The binder covers a mostly helical surface of its target, a DUF4439 domain-containing protein from Aeromicrobium. It is an antibody Fv with heavy and light chains, and residues are numbered sequentially along each chain shown. Nothing here has been made or assayed: structures and binding effects alike are computed.

Target sequence: MTSTETLQDWLALEHEAVWLYPVIGARYGALAERARRSYDDHGTVRDGLLTRLHQLKVEPVPPALSYDVGRVRTKGRAVAAARQLERDIAAVCLTLVGDSTDELRTYATRGLRRAALAELAWDGRPDAFPGLP

Starting design: VH: DVQLQESGPSLVKPSQTLSLTCSVTGDSITSDYWSWIRKFPGNRLEYMGYVFSEELPFYNPSLKSRISITRDTSKNQYYLDLNSVTTEDTATYYCANHLLTYWGQGTLVTVSA VL: DIVLTQSPATLSVTPGNSVSLSCRASQSIENDLHWYQQKSHESPRLLIKAASTRVSGIPSRFSGSGSGTDFTLSINSVETEDFGMYFCQQDYTVPYTFGGGTKLEIK

Co-folded model of the target and the binder:
């Protein structure tokens, strides 16, 4: 798998995040602020990936036509879905770290750290996000 | 300090579209979900929906086919359009942030022939 | 939809006395219940969030309790400025819903 293919896989997951988190925040008020923060973070990452793919003259993968809302049908399922998505993003970032060097590796390492912290934030504990900006 | 202010007509005829504007100051409209709530005569409150981005609104299922909530980031405003109104849509309409901690002052809209 | 039933509909009290307002949910909403005050010609004002957390700036005579389906707003030593409508609201799941309100009035 090339690093370009891995960037596209990462972008696909970021598109899913940009859909998932607003849906969680709107459905479950207790999760709204956490979901907004995750949405903002992933929106920034998505935009960065789009810029990189355009610079590589690669057509970015679009968002899916639809996503499965059953994953967010209950508050507990919504939290589990967020955690799993962050795990999936961390896995893609780890692959990119292994397949890249220099600035792209640094970029992927930052993505891996961000996804790991986001997974912790969504582990369901009341203070799951201590001290992060 | 976040402030919200509703504006629009106070009288709308049945079958027309009720259109309201919420002007937000003290925060960027891109920083939150922005809601519409209405209070009927008799003090019943109804959450109508929110907008987060043009592609991610939420509408109360009771209003789904009639309601549209949109925003304009350049004006820092968001909007309510409620189609095909009846006298049962007579209410005071409020804009608010998502957690309902900041509310506008409310605007009474009467639907009458 | 989650129905919130508030009781009593009207509560008459002499200033200085204490009162309790009830909100009952049609299913468990954990602690995702919020209390608002609305005075005549004003917007709703958030008093208590998450069943028991008083919002900054709200007098300590207001307190909230309960979880699951049964919730109470308590006002110790009611003051004349406290008269008005009180609403509970849930954000456990969409659509968010409000109770029918309790009117607190001078006896």
């Amino acid at each position: 798998m090339t690093s370009t293919e891995t960037l596209q896989d990462w972008l696909a997951l970021e598109h899913e995040a940009v859909w998932l988190y607003p849906v969680i925040g709107a459905r479950y008020g207790a999760l709204a602020e956490r979901a907004r923060r995750s949405y903002d973070d992933h929106g920034t990452v998505r935009d960065g990936l789009l810029t990189r793919l355009h610079q590589l003259k690669v057509e970015p993968v679009p968002p899916a036509l639809s996503y499965d809302v059953g994953r967010v049908r209950t508050k507990g399922r919504a939290v589990a879905a967020a955690r799993q998505l962050e795990r999936d993003i961390a896995a893609v970032c780890l692959t990119l770290v292994g397949d890249s060097t220099d600035e792209l590796r640094t970029y992927a390492t930052r993505g891996l750290r961000r996804a790991a912290l986001a997974e912790l934030a969504w582990d369901g504990r009341p203070d799951a996000f201590p001290g992060l900006p | 300090d976040v402030q919200l202010q509703e504006s629009g007509p106070s009288l709308v005829k049945p079958s027309q579209t009720l259109s309201l504007t919420c002007s937000v100051t003290g925060d960027s409209i891109t920083s939150d979900y922005w809601s519409w709530i209405r209070k009927f005569p008799g003090n019943r409150l109804e959450y109508m929906g929110y907008v987060f981005s043009e592609e991610l609104p939420f509408y109360n299922p009771s209003l789904k086919s009639r309601i549209s909530i949109t925003r304009d980031t350049s004006k820092n405003q968001y909007y309510l359009d409620l189609n095909s109104v009846t006298t049962e849509d007579t209410a005071t309409y409020y804009c608010a942030n998502h957690l309902l901690t900041y509310w506008g002052q409310g605007t009474l809209v009467t639907v009458s022939a | 939809d989650i129905v919130l039933t508030q009781s009593p509909a009207t509560l008459s009290v002499t200033p200085g006395n204490s009162v309790s307002l009830s909100c009952r949910a049609s299913q468990s909403i954990e602690n995702d219940l919020h209390w608002y005050q609305q005075k005549s010609h004003e917007s709703p004002r958030l008093l208590i969030k998450a069943a028991s957390t008083r919002v900054s700036g709200i007098p300590s005579r207001f307190s909230g309790s309960g979880s699951g389906t049964d919730f109470t707003l308590s006002i110790n030593s009611v003051e004349t400025e406290d008269f008005g409508m009180y609403f509970c609201q849930q954000d456990y799941t969409v659509p968010y819903t409000f109770g029918g309100g309790t009117k607190l009035e001078i006896k």

## Candidate 1

Q: What do light Asp91→Asn and Thr93→Val do in CDR-L3?

A: The modelled interaction gets stronger. Residue 91 still packs and hydrogen-bonds, backbone to backbone, with target Gly29, and residue 93 still rests on target Tyr28. Shedding a charge and a hydroxyl may make burial easier, but neither mutation can be credited alone. Both enter the running best.

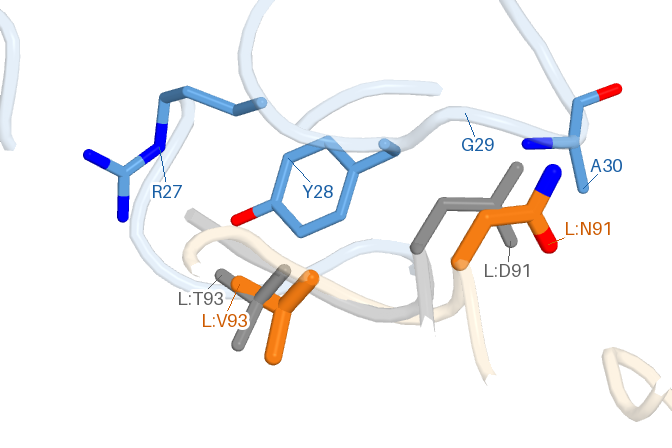
Light Asp91→Asn and Thr93→Val near target Tyr28 and Gly29, with old side chains gray, new ones orange and target residues blue. Each close-up shows one of several predicted models, with close polar atoms joined by dashes; the text counts only contacts that most of the models share.

## Candidate 2

Q: How does light Tyr96→Lys fare in the same loop?

A: Computed binding drops sharply. The tyrosine lies against target Gly29 and hydrogen-bonds to the backbone of Ala26 and Gly29, whereas the lysine variant finds no reliable placement. A flexible, charged chain probably covers this backbone poorly. Tyr96 stays.

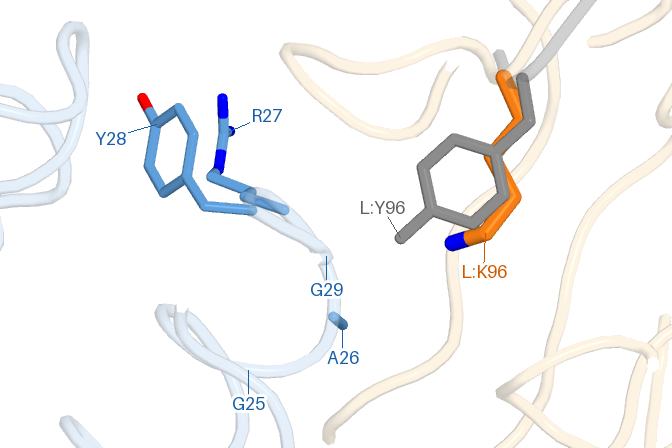
Light Tyr96→Lys beside target Ala26 and Gly29.

## Candidate 3

Q: What about light Tyr92→Lys with Tyr96→Met?

A: The modelled interaction is much weaker, and the pose becomes uncertain. The pair removes the rings touching target Lys75 and Gly29, and may bring like charges together near Lys75. Neither is kept.

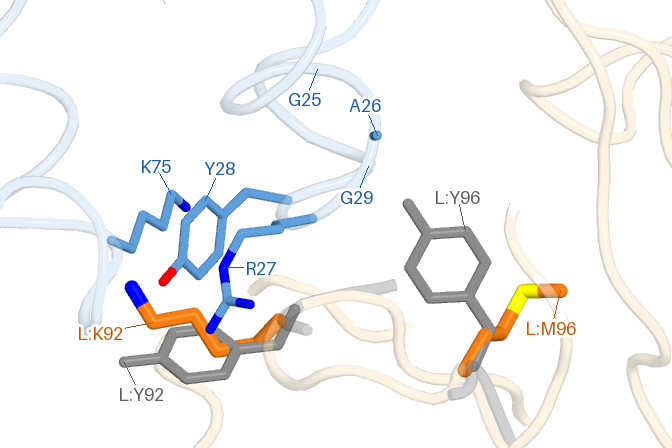
Light Tyr92→Lys and Tyr96→Met, laid onto the earlier pose, with target Lys75 and Gly29.

## Candidate 4

Q: What follows from heavy Phe52→Lys with light Glu30→Asp and Tyr96→His?

A: Computed binding falls steeply, with no dependable pose. In the running best, Phe52 (CDR-H2) packs on target Pro22 and Tyr39, Glu30 (CDR-L1) forms a salt bridge with target Lys75, and Tyr96 covers Gly29. Any of these disturbances could be responsible, and all are discarded.

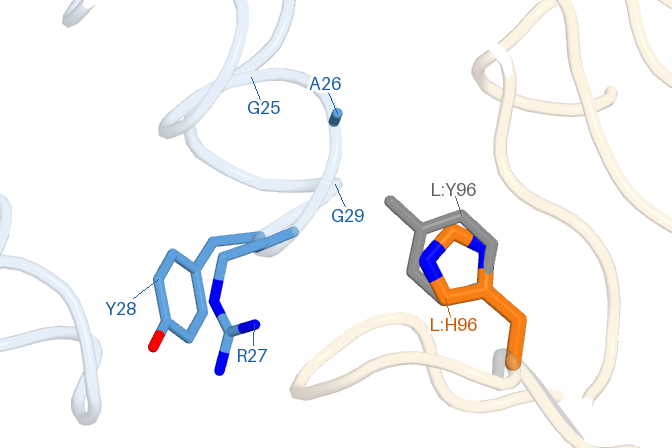
Light Tyr96→His, laid onto the earlier pose, near target Ala26 and Gly29.

## Candidate 5

Q: What does heavy Tyr50→Val do in CDR-H2?

A: Computed binding goes up. Tyrosine packs on target Ala26 and hydrogen-bonds to its backbone, while valine only grazes it, and light Tyr96 stops packing on Gly29. These losses do not explain the gain, though a smaller residue might ease crowding. Val50 joins the running best.

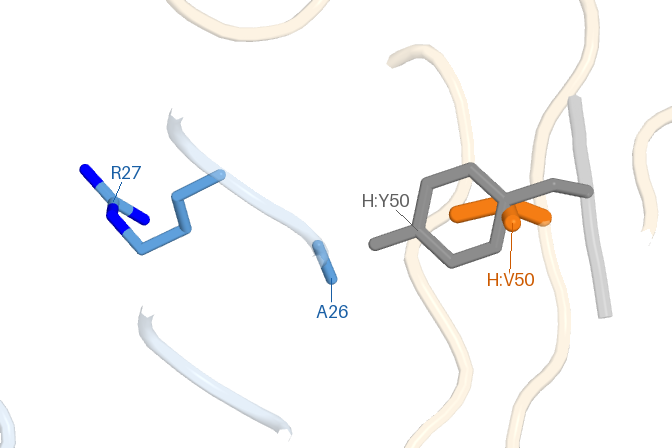
Heavy Tyr50→Val near target Ala26 and Arg27.

## Candidate 6

Q: And heavy Tyr33→Phe, in CDR-H1?

A: This strengthens the modelled interaction. The ring still sits on target Pro22, Gly25 and Ala26, but the hydrogen bond to the Pro22 backbone is gone. That bond may not repay the cost of taking a hydroxyl out of water. Phe33 is carried forward.

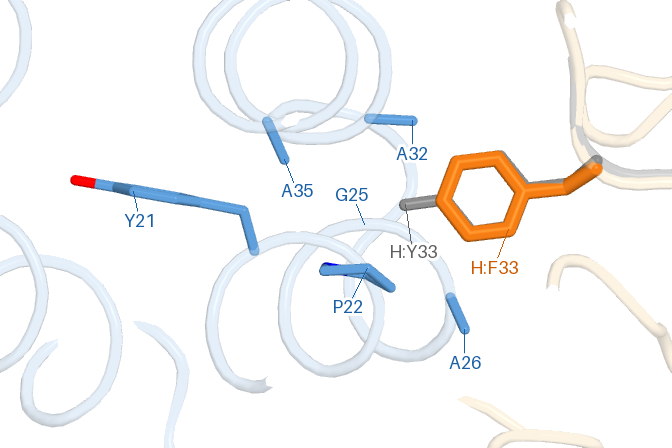
Heavy Tyr33→Phe beside target Pro22, Gly25 and Ala26.

## Candidate 7

Q: What is the effect of heavy Phe52→Tyr?

A: Computed binding goes down. Tyrosine keeps contact with target Pro22 but loses Tyr39, and heavy Leu56 slips off Pro22. The added hydroxyl seems to unsettle this hydrophobic cluster, so Phe52 remains.

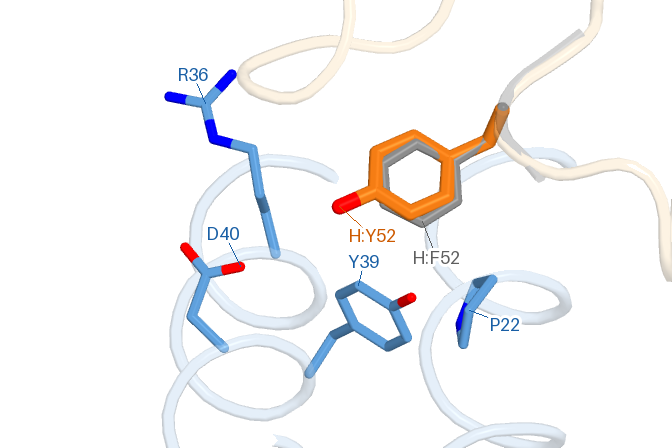
Heavy Phe52→Tyr with target Pro22 and Tyr39.

## Candidate 8

Q: How do heavy Phe33→Tyr, light Glu30→Asp and light Val94→Lys work together?

A: The modelled interaction weakens greatly, and no trustworthy pose emerges. The mutations restore the hydroxyl near target Pro22, shorten an acid paired with Lys75, and put a positive charge where Val94 (CDR-L3) meets target Arg27. This candidate cannot separate their effects, and none is retained.

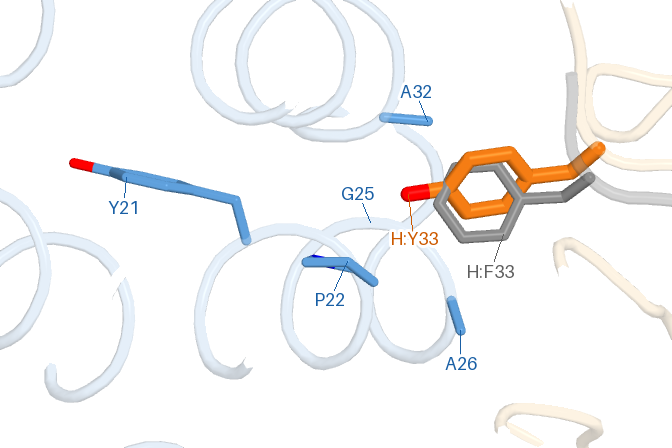
Heavy Phe33→Tyr near target Pro22, Gly25 and Ala26.

## Candidate 9

Q: What comes of heavy Asp32→Asn in CDR-H1?

A: Computed binding is about unchanged. Aspartate has no lasting target contact, and asparagine merely brushes target Arg36, so the charge appears to matter little. The running best keeps Asp32.

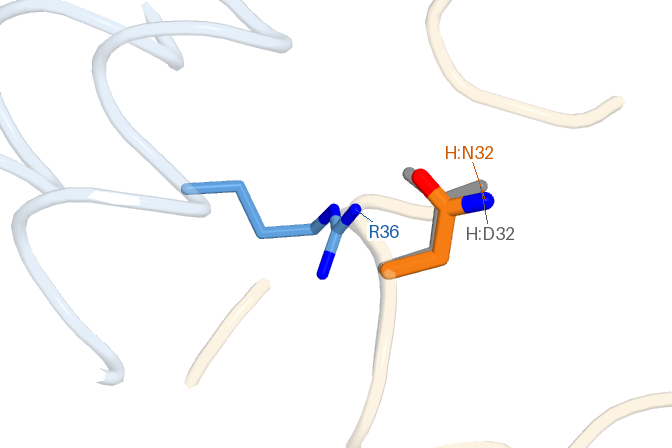
Heavy Asp32→Asn near target Arg36.

## Candidate 10

Q: What if heavy Asp32→Asn comes with heavy Pro57→Arg and Leu99→Gln?

A: The modelled interaction gets stronger. Asn32 now packs on target Arg36, while position 57 (CDR-H2) has no steady contact before or after. In CDR-H3, Leu99 rests on target Gly29, but Gln99 only skims Ala32 and Glu33.

Heavy His98 trades packing on target Ala26 for a hydrogen bond to its backbone, and light Tyr96 makes the opposite trade at Gly29. Since Asn32 alone changes little, the gain probably needs one or both of its companions. All three enter the running best.

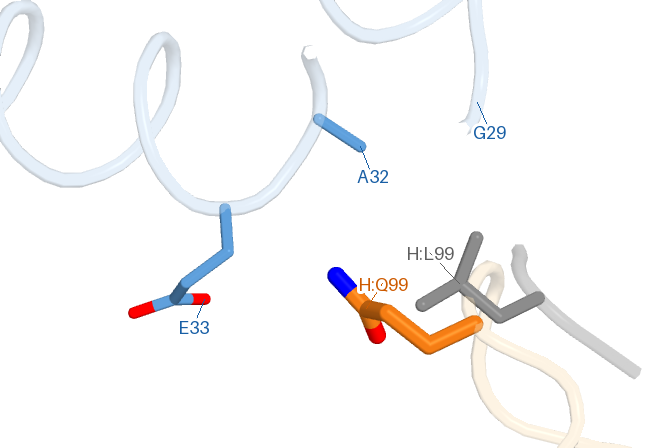
Heavy Leu99→Gln near target Gly29, Ala32 and Glu33.

## Candidate 11

Q: How does heavy Asn32→Pro compare?

A: Down goes computed binding. Asparagine's packing on target Arg36 dwindles to a faint touch, and proline's rigid backbone may also constrain the loop. Asn32 stays.

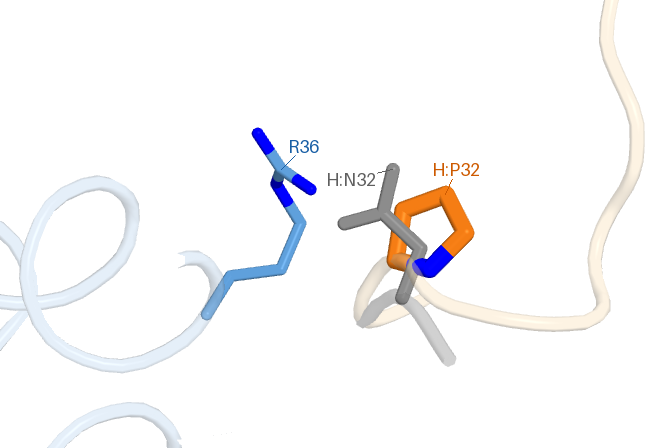
Heavy Asn32→Pro beside target Arg36.

## Candidate 12

Q: What happens with heavy Phe33→Tyr and light Val93→Leu?

A: The result is a weaker modelled interaction. Tyr33 hydrogen-bonds to the backbone of target Pro22 but no longer packs on that residue, keeping Gly25 and Ala26. Leu93 meets target Tyr28 as valine does. The hydroxyl is the likelier cause, given candidate 6, though leucine may contribute. Both are dropped.

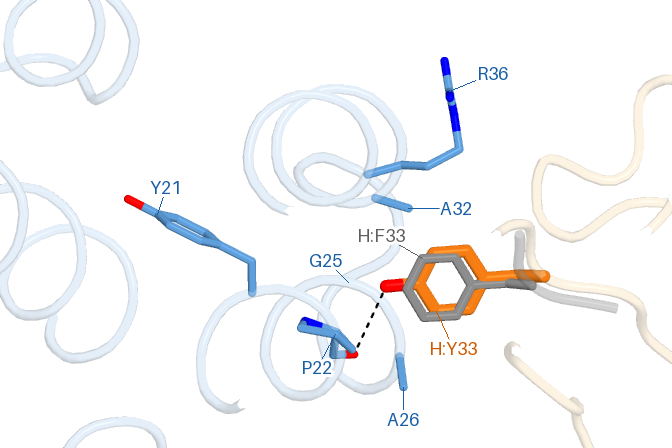
Heavy Phe33→Tyr with target Pro22, Gly25 and Ala26.

## Candidate 13

Q: What about light Tyr92→Asn with Tyr96→Leu?

A: Computed binding goes far down. Asn92 hardly reaches target Tyr28 or Lys75, on which tyrosine packs, and Leu96 loses contact with Gly29. Heavy His98 also loses its hydrogen bond to the Gly25 backbone. New packing by heavy Phe33 on target Ala32, and by heavy Leu56 and His98 on Ala26, apparently cannot compensate. Both tyrosines stay.

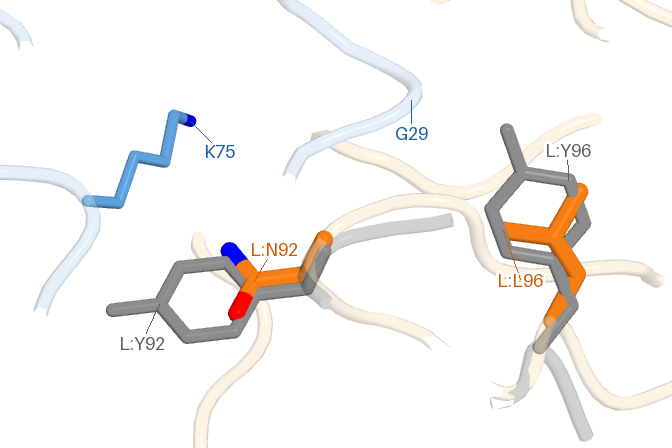
Light Tyr92→Asn and Tyr96→Leu near target Lys75 and Gly29.

## Candidate 14

Q: How do heavy Phe33→Trp and light Asp32→Asn fare?

A: The modelled interaction becomes far weaker. Tryptophan keeps phenylalanine's contacts, hydrogen-bonds to the target Pro22 backbone and reaches Ala35 and Arg36, while heavy His98 gains packing on Ala26. However, heavy Asn32 comes off Arg36. In CDR-L1, light residue 32 loses its salt bridge to target Lys75, and light Tyr92 leaves that lysine too. Lost charge pairing, excess bulk or both could be responsible. Neither mutation is adopted.

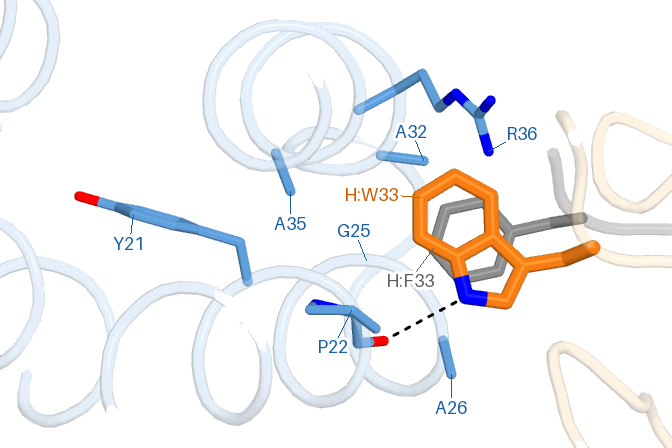
Heavy Phe33→Trp among target Pro22, Gly25, Ala26, Ala35 and Arg36.

## Candidate 15

Q: What do heavy Asn32→Glu, light Val94→Ile and light Tyr96→Trp do?

A: Computed binding holds roughly level. Glu32 turns packing on target Arg36 into a salt bridge, Ile94 preserves valine's contacts with Arg27, and Trp96 spreads from Gly29 onto Arg27 and Tyr28. Heavy His98 adds packing on Ala26, and heavy Gln99 a hydrogen bond to the Gly29 backbone. The contacts do not explain the lack of gain, but a large ring at light 96 seems tolerated. The running best stands.

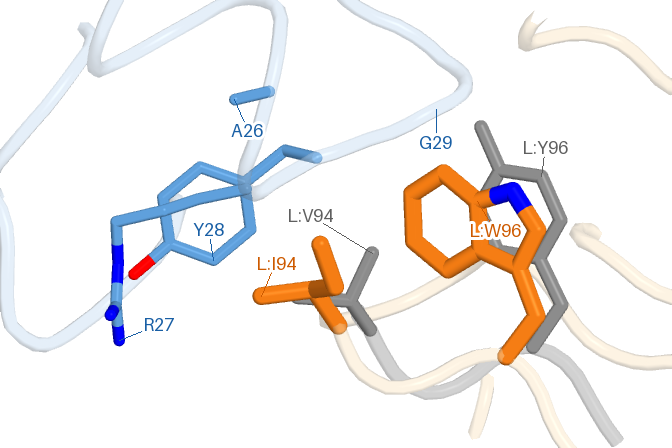
Light Val94→Ile and Tyr96→Trp beside target Arg27, Tyr28 and Gly29.

## Candidate 16

Q: What does light Val94→Lys do by itself?

A: It weakens the modelled interaction severely, leaving the binder's position uncertain. Valine packs on target Arg27 and shares a backbone hydrogen bond with it. Lysine plausibly repels that arginine, which could also account for candidate 8. Val94 is retained.

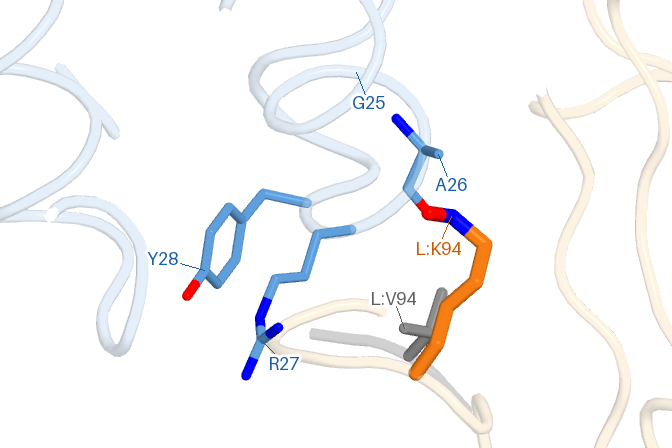
Light Val94→Lys near target Arg27.

## Candidate 17

Q: What is the effect of heavy Phe33→Gln?

A: Computed binding is much lower. Glutamine gives up the packing on target Pro22, Gly25 and Ala26 and just grazes Ala32, while heavy Asn32 loses Arg36. Light Tyr96 regains its hydrogen bond to the Gly29 backbone, but the patch seems to need a nonpolar ring. Phe33 stays.

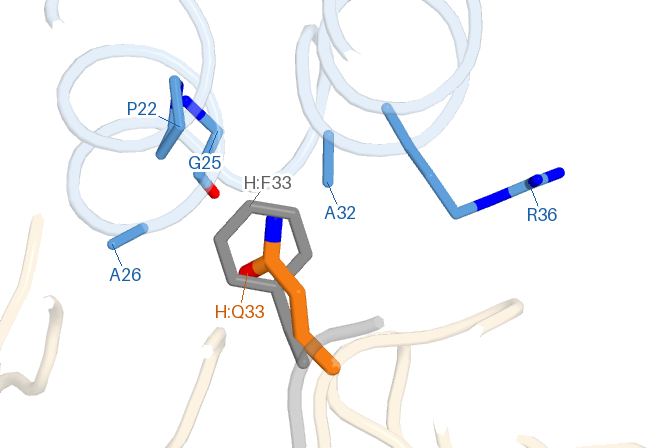
Heavy Phe33→Gln with target Pro22, Gly25, Ala26 and Ala32.

## The overall best

Candidate 10 is the best design, with a confidently modelled interface and far stronger computed binding than the start. It carries heavy Asp32→Asn, Tyr33→Phe, Tyr50→Val, Pro57→Arg and Leu99→Gln, and light Asp91→Asn and Thr93→Val.

Its sequence: VH: DVQLQESGPSLVKPSQTLSLTCSVTGDSITSNFWSWIRKFPGNRLEYMGVVFSEELRFYNPSLKSRISITRDTSKNQYYLDLNSVTTEDTATYYCANHQLTYWGQGTLVTVSA VL: DIVLTQSPATLSVTPGNSVSLSCRASQSIENDLHWYQQKSHESPRLLIKAASTRVSGIPSRFSGSGSGTDFTLSINSVETEDFGMYFCQQNYVVPYTFGGGTKLEIK

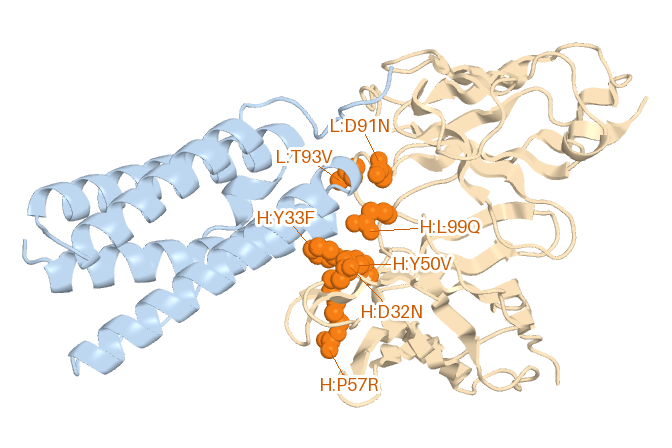
The whole complex, with the target pale blue, the binder pale orange and side chains that differ from the start as orange spheres.

## What this target wants

On the heavy chain, the predictions favor phenylalanine at 33, over target Pro22, Gly25 and Ala26, and at 52, against Pro22 and Tyr39. Tyrosine does worse at both. Valine beats tyrosine at 50, and His98 hydrogen-bonds to the Gly25 and Ala26 backbone. Heavy 32, facing Arg36, appears to accept several polar residues.

On the light chain, they favor a large aromatic at 96 over target Gly29, a branched nonpolar residue at 94 against Arg27, and Asn91 with Val93 along Tyr28 to Ala30. Glu30, Asp32 and Tyr92 around target Lys75 look worth keeping, although they are only ever changed alongside other mutations.

The predictions argue against lysine at light 94 or 96, glutamine at heavy 33 and proline at heavy 32. They also caution against simply adding contacts, since extra hydrogen bonds or bulk do not reliably raise computed binding on this surface.